The binder covers a patch of exposed hydrophobic strand residues, bordered by charged side chains and the end of a helix. The target is 2-amino-4-hydroxy-6-hydroxymethyldihydropteridine pyrophosphokinase from unclassified Elusimicrobiota, possibly just one domain of it.

Target sequence: MVTVYIGLGSNLGNRKNNINNALENLARLPDTILLKTSSLYNSSAIGPAQRDYINCVARITTSQPPQKLLDNLHEIERRMGRKKNRRWGPRLIDLDIIFYGRRIISGGNLAVPHREAARRRFVIEPMSEIAPGFVHPVIRKTMRTLRNNLRLTAKGQKVTIIPWKK

Starting binder, a 71-residue helical miniprotein: DLFRLAERLGFSPDVARFLRRNSPALRRLARRVERGEPPTREDAAFLAKLSRRMSKAEKRNFARLLEELER

Computed backbone of the complex, before any changes:
Amino acid sequence: MVTVYIGLGSNLGNRKNNINNALENLARLPDTILLKTSSLYNSSAIGPAQRDYINCVARITTSQPPQKLLDNLHEIERRMGRKKNRRWGPRLIDLDIIFYGRRIISGGNLAVPHREAARRRFVIEPMSEIAPGFVHPVIRKTMRTLRNNLRLTAKGQKVTIIPWKK
Amino acid sequence: DLFRLAERLGFSPDVARFLRRNSPALRRLARRVERGEPPTREDAAFLAKLSRRMSKAEKRNFARLLEELER
């Protein structure tokens, strides 16, 4: 079984509920076990999206090959759906493979490590929370080091941890 | 009591007994997960065995079990 980090994001509907539903679907995937989730983070939208995202990262272990895992993530996104009457509108949940062990894959519809991950605070903050010592296989820096660097260089990316109230 | 905790979290008696029999491996895994460390080869073998024993419903609660063991 291989350690994989999955990025989750939602900016439509009940964002926390969408994240929780996606985590439940992820945990139920064949040959897959959910080991840990990060805190939830609020992040400012990038590009045309108007609403802030809620983001987190999940650590899983799986025996599924990268492409099969990606196909299953796309199926979860499809089943959770989009707003009615929107052919091209934002979906309720975004799921991305951030890291698939230490593998480097570039081609077709799959890039691992995720091409933007190391530059996105909404990825690196939760990654550093749950795997601070994990070394990026291309950049060769820990998640903690990448986080510290991004806090200095990407201040325009607003990301805040969401407090838990019980 | 690990068996009772597992049952409270929704694991079947069979899975709860397996977890209790393998408590050292489970606790070692829980510590590594809490510290953000990668699984060892031995952890991966344990997880593979565990994956075959848990139902989809039980797998939903495994992360919480690991978290509880590290309180």

Nothing here has been made or tested; all structures and binding effects are computed. Every mutation is in the binder, and each mutant is built from and compared with the best design so far.

Problem: Do Ser51 to Ala and Arg60 to Val cost any binding?

Solution: No, a gain is predicted, and both are carried forward. Arg60 sat against target Arg28, positive beside positive. Val60 keeps that contact and adds target Glu24, while Ala51, like the serine, rests on target Ile33. Relief of repulsion may help, though neither mutation is tried alone.

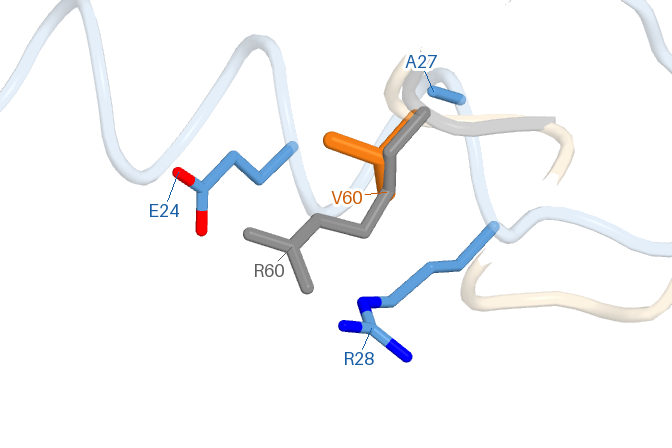
Arg60 to Val near target Glu24, Ala27 and Arg28, with the old side chain gray, the new one orange and target residues blue. Only one of the repeated predictions is pictured each time, with dashes for its possible hydrogen bonds; the description keeps to bonds found in a majority of the models.

Problem: Would Val33 to Trp with Lys56 to Arg make a stronger or weaker candidate?

Solution: Much weaker, the model suggests. Val33 lay against target Leu35 and Lys36, and Lys56 against target Arg28, but the mutant cannot be placed reliably. Tryptophan may be too bulky here.

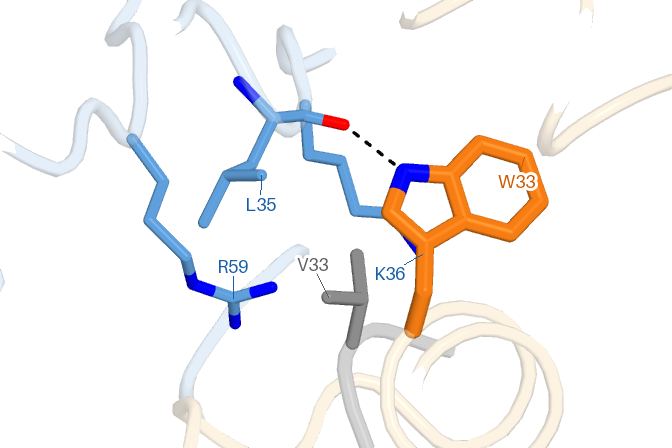
Val33 to Trp near target Leu35, Lys36 and Arg59.

Problem: Are Lys59 to Gln and Ala63 to Ser worth making?

Solution: Probably not; predicted binding falls sharply. In helix 4, Lys59 lay along target Ala27 and Arg28 and hydrogen-bonded to the backbone of target Leu29 and Thr32. The shorter, neutral glutamine only grazes them, a plausible cause. Ser63 keeps alanine's contacts with target Leu34 and Leu35.

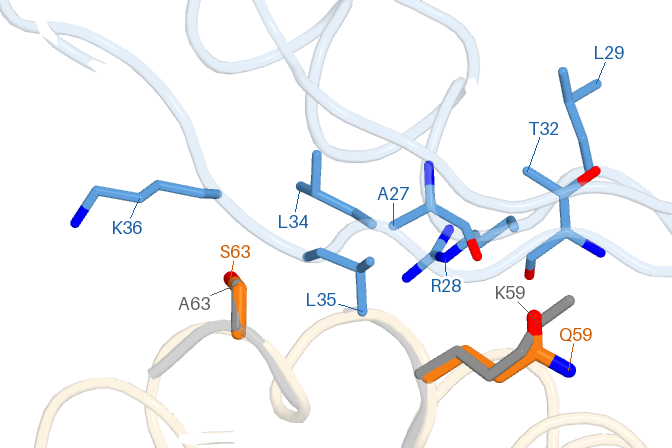
Lys59 to Gln and Ala63 to Ser near target Ala27, Arg28, Leu29, Thr32, Leu34 and Leu35.

Problem: Which way do Phe62 to Trp and Ala63 to Gly push binding?

Solution: Far downward, by prediction. The original pair covered target Ile33, Leu34 and Leu35; the mutant has no dependable binding mode. Tryptophan may crowd the patch, and glycine may loosen the helix.

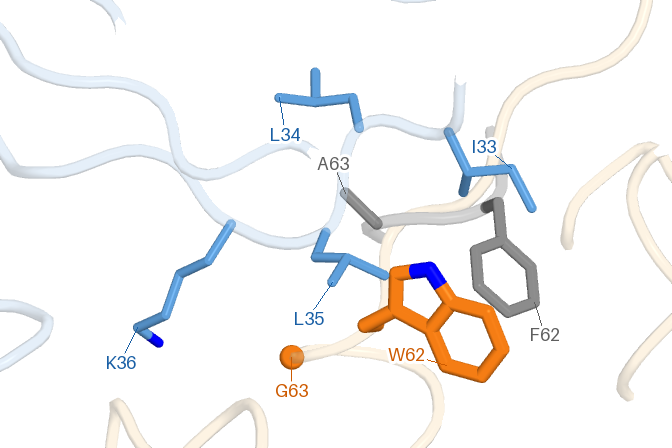
Phe62 to Trp and Ala63 to Gly, laid onto the earlier design's pose, near target Ile33, Leu34 and Leu35.

Problem: Is there a binding penalty for Ala44 to Phe with Lys59 to His?

Solution: Yes, predicted binding drops. Alanine only brushed target Met1, whereas Phe44 reaches target Met1, Val2 and Thr61. However, His59 retains just the backbone bond to target Thr32. Binder Leu47 also leaves target Thr61, and binder Met54 leaves target Ile33. These losses seem to outweigh the new packing.

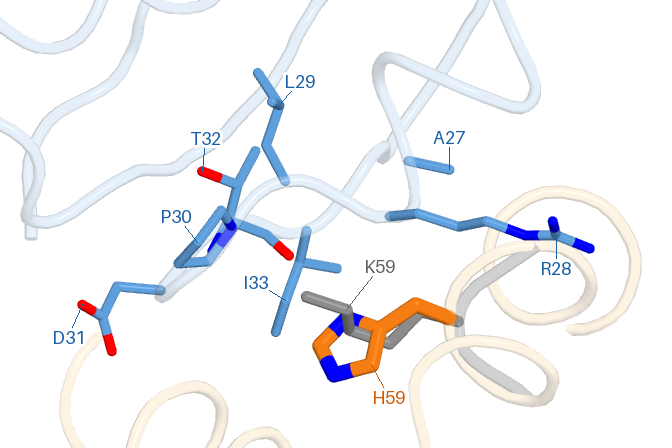
Lys59 to His near target Ala27, Arg28, Leu29 and Thr32.

Problem: Do Glu34 to Asp and Gly36 to Met strengthen or weaken the candidate?

Solution: They are predicted to weaken it greatly. The shorter Asp34 loses the salt bridge to target Lys36. Met36 settles on target Ile130 and Pro132, beyond glycine's light touch, but binder Val33 loses target Leu35, and binder Ala63 loses target Leu34 and Leu35. An edge contact may have pulled the binder off the central patch.

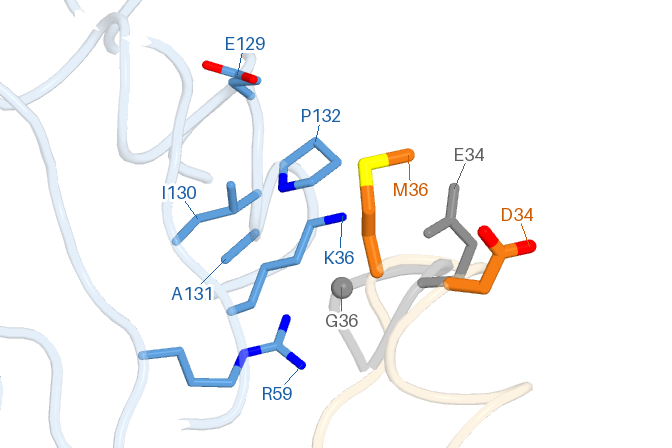
Gly36 to Met and Glu34 to Asp near target Lys36, Ile130 and Pro132.

Problem: Would Pro39 to Leu with Ala44 to Thr pay off?

Solution: Probably; a gain is predicted, and both are carried forward. In the loop after helix 2, proline only skimmed target Thr3, Leu35 and Arg59, while leucine rests against that arginine. Thr44, like alanine, hardly meets target Met1. Leucine's packing is the likelier explanation, though it is not isolated.

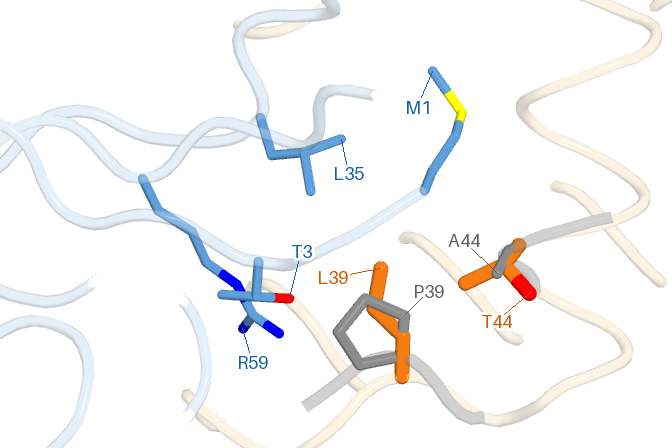
Pro39 to Leu and Ala44 to Thr near target Met1, Thr3, Leu35 and Arg59.

Problem: In which direction do Leu47 to Glu and Leu66 to Ala move binding?

Solution: Steeply downward in the prediction. Leu47 in helix 3 covered target Ile33 and Leu35, and Leu66 also met target Leu35. The mutant finds no trustworthy placement. Adding charge and removing bulk probably both suit this greasy surface poorly.

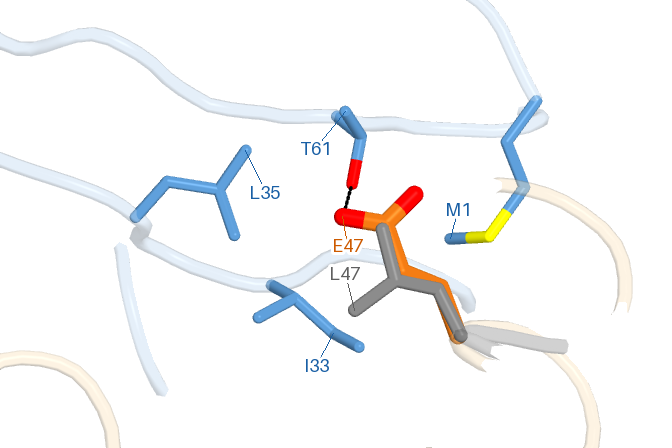
Leu47 to Glu near target Met1, Ile33, Leu35 and Thr61.

Problem: Do Glu34 to Ala and Pro38 to Asp cost anything?

Solution: No, predicted binding holds, and the best design so far stands. Ala34 gives up the salt bridge to target Lys36. Asp38 forms one with target Arg102, where proline merely brushed target Arg59. The bridges may offset each other, or neither may matter much.

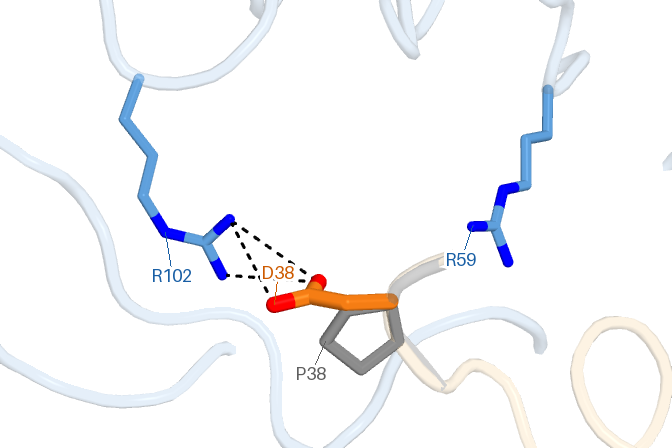
Pro38 to Asp near target Arg59 and Arg102.

Problem: Is a mutant with Leu47 to Gln and Lys59 to Met stronger or weaker?

Solution: Far weaker, as modelled. Gln47 keeps target Ile33 and hydrogen-bonds to target Thr61, but leaves target Leu35. Methionine's side chain cannot supply lysine's hydrogen bonds and only grazes target Ala27 and Thr32. Binder Ala51 and Met54 also lose target Ile33. The new polar contact apparently cannot compensate.

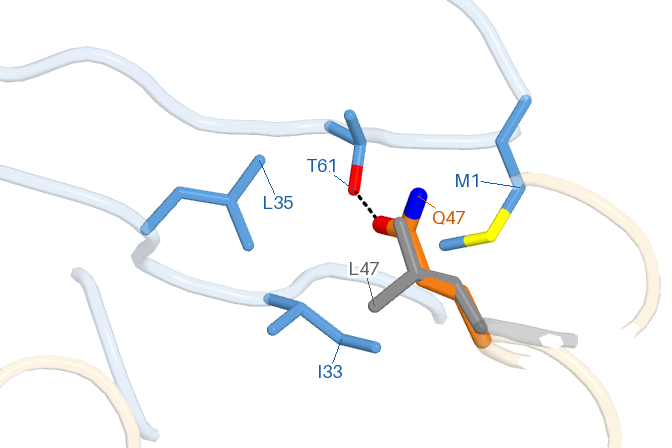
Leu47 to Gln near target Met1, Ile33, Leu35 and Thr61.

Problem: Are Pro38 to Glu and Lys56 to Glu worthwhile?

Solution: Not for binding; no change is expected, and neither is kept. Glu38 gains a salt bridge to target Arg102, and Glu56 lies against target Arg28 as lysine did. Position 56 seems tolerant of either charge.

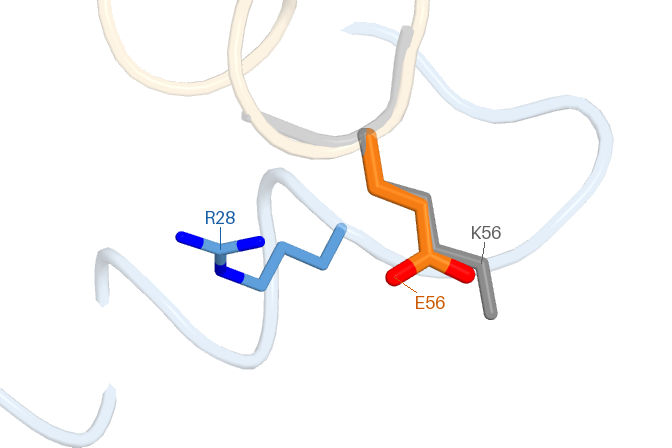
Lys56 to Glu beside target Arg28.

Problem: Where do Pro38 to Ala and Arg71 to Ile take binding?

Solution: Nowhere; the prediction stays put, so neither is adopted. Ala38 skims target Arg59 as proline did, and Ile71 loses arginine's faint touch on target Lys166. Both positions look peripheral.

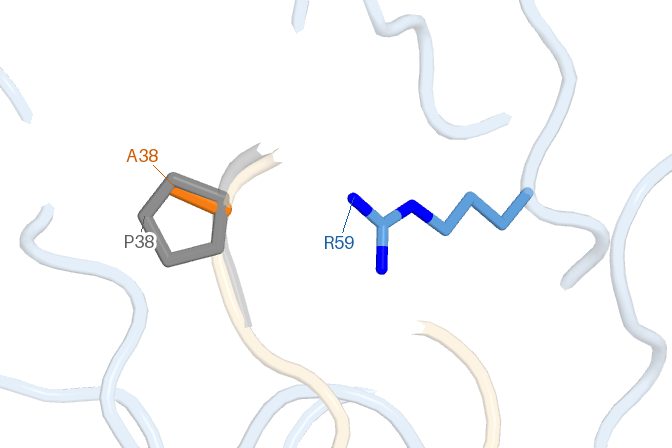
Pro38 to Ala near target Arg59.

Problem: Is binding sacrificed by Ala57 to Asp with Arg64 to Phe?

Solution: No, predicted binding holds, and the best design so far is unchanged. Asp57 turns a marginal contact with target Arg28 into a salt bridge, while neither residue at 64 steadily meets the target. Exposed ion pairs often add little, since water already solvates both charges.

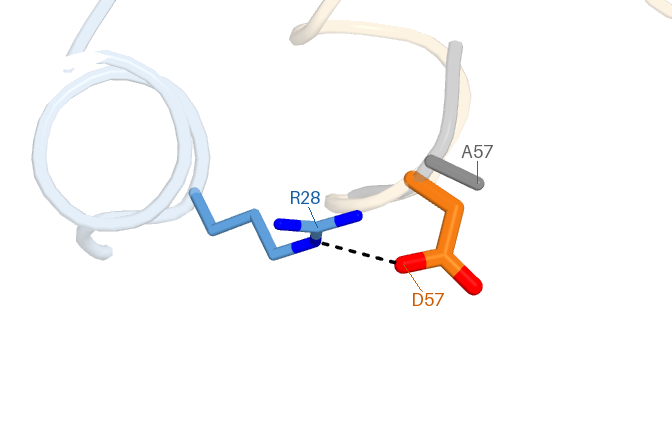
Ala57 to Asp beside target Arg28.

Problem: Would Met54 to Phe and Phe62 to Trp give a stronger or weaker binder?

Solution: Much weaker, by prediction. Phe54 loses methionine's contact with target Ile33, and Trp62 keeps Ile33 but loses target Leu35. Binder Ala51 slips off target Ile33, and binder Lys56 and Lys59 off target Arg28. The larger rings may prevent close seating.

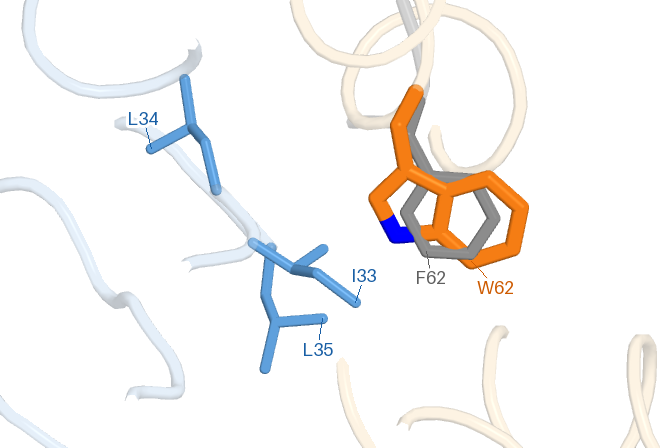
Phe62 to Trp near target Ile33, Leu34 and Leu35.

Problem: Is it worth combining Arg35 to Phe with Leu47 to Ile?

Solution: Not for binding; the prediction is about level, so neither is retained. Position 35 only brushes target Pro132 either way. Ile47 keeps target Ile33 and trades target Leu35 for Met1 and Thr61. Binder Lys59 shifts its packing from target Ala27 and Arg28 to Ile33, which binder Met54 leaves. Staying hydrophobic at 47 may make this rearrangement tolerable.

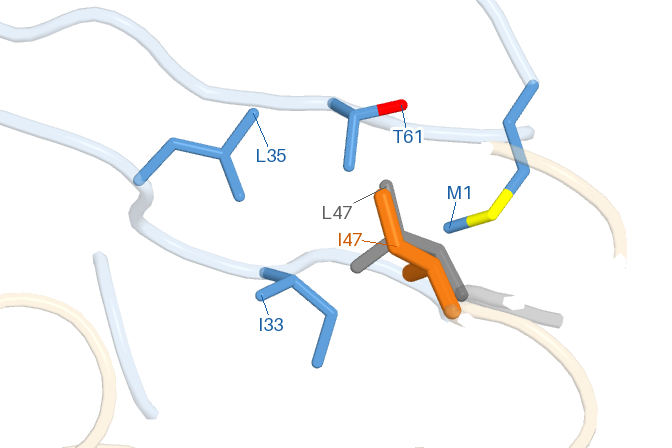
Leu47 to Ile near target Met1, Ile33, Leu35 and Thr61.

Problem: Which way do Pro13 to Arg and Asp14 to Glu shift binding?

Solution: Neither way, as computed, and they are not kept. These helix 2 positions make no lasting target contact before or after.

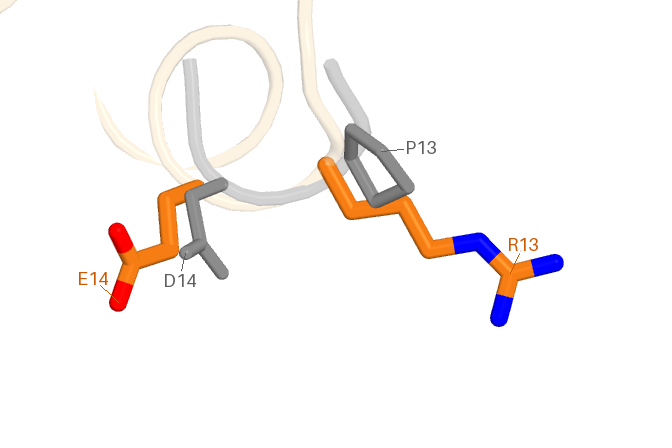
Pro13 to Arg and Asp14 to Glu, with no target residue close enough to draw.

Problem: Do Leu39 to Ile and Leu47 to Ile cost any binding?

Solution: No, predicted binding holds, and the best design so far remains. Ile39 only skims target Arg59, where leucine sat firmly. Ile47 again trades target Leu35 for Met1 and Thr61. Binder Thr44 gains target Met1, and binder Lys59 moves from target Arg28 to Ile33, which binder Met54 loses. The changes appear to balance.

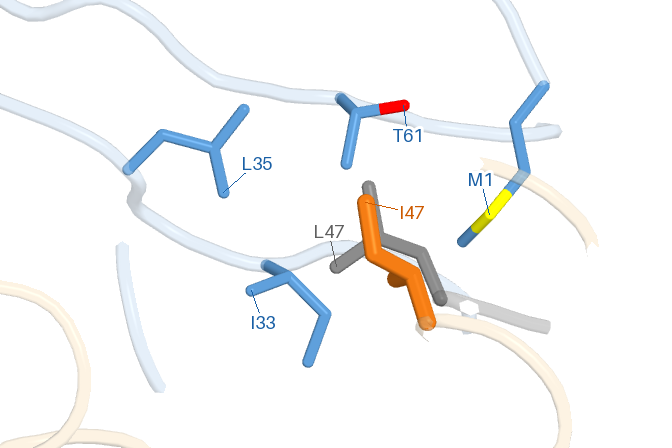
Leu47 to Ile near target Met1, Ile33, Leu35 and Thr61.

The overall best design carries Pro39 to Leu, Ala44 to Thr, Ser51 to Ala and Arg60 to Val. It is predicted to bind far better than the start, with a confidently modelled interface.

Final sequence: DLFRLAERLGFSPDVARFLRRNSPALRRLARRVERGEPLTREDTAFLAKLARRMSKAEKVNFARLLEELER

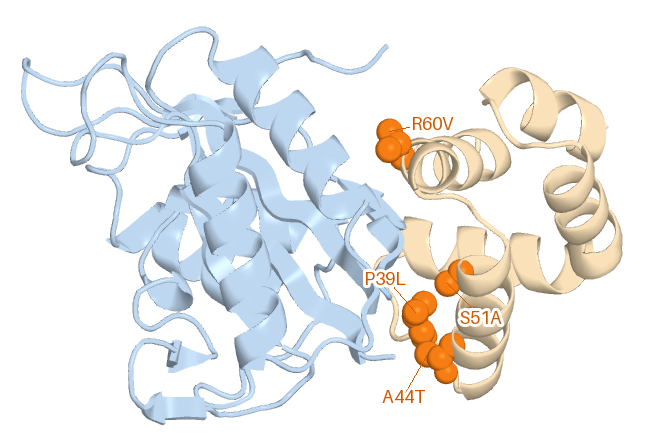
The final complex, with the target pale blue, the binder pale orange and side chains that differ from the start as orange spheres.

The predictions favor close hydrophobic coverage of target Ile33, Leu34 and Leu35 by binder Val33, Leu47 (or Ile), Ala51, Met54, Phe62, Ala63 and Leu66. They also favor lysine at binder 59, which reaches the backbone of target Leu29 and Thr32; every mutant replacing it fares worse. At the edges, they favor valine at binder 60, beside target Arg28, and an aliphatic residue at binder 39, near target Arg59.

Mutations come in pairs, so individual blame is uncertain. Still, the predictions argue against larger aromatics at binder 33, 54 and 62, polar side chains at 47, glycine or serine at 63, shrinking 66, and edge contacts gained at the central patch's expense. Extra salt bridges to target Arg28 or Arg102 bring no clear predicted benefit.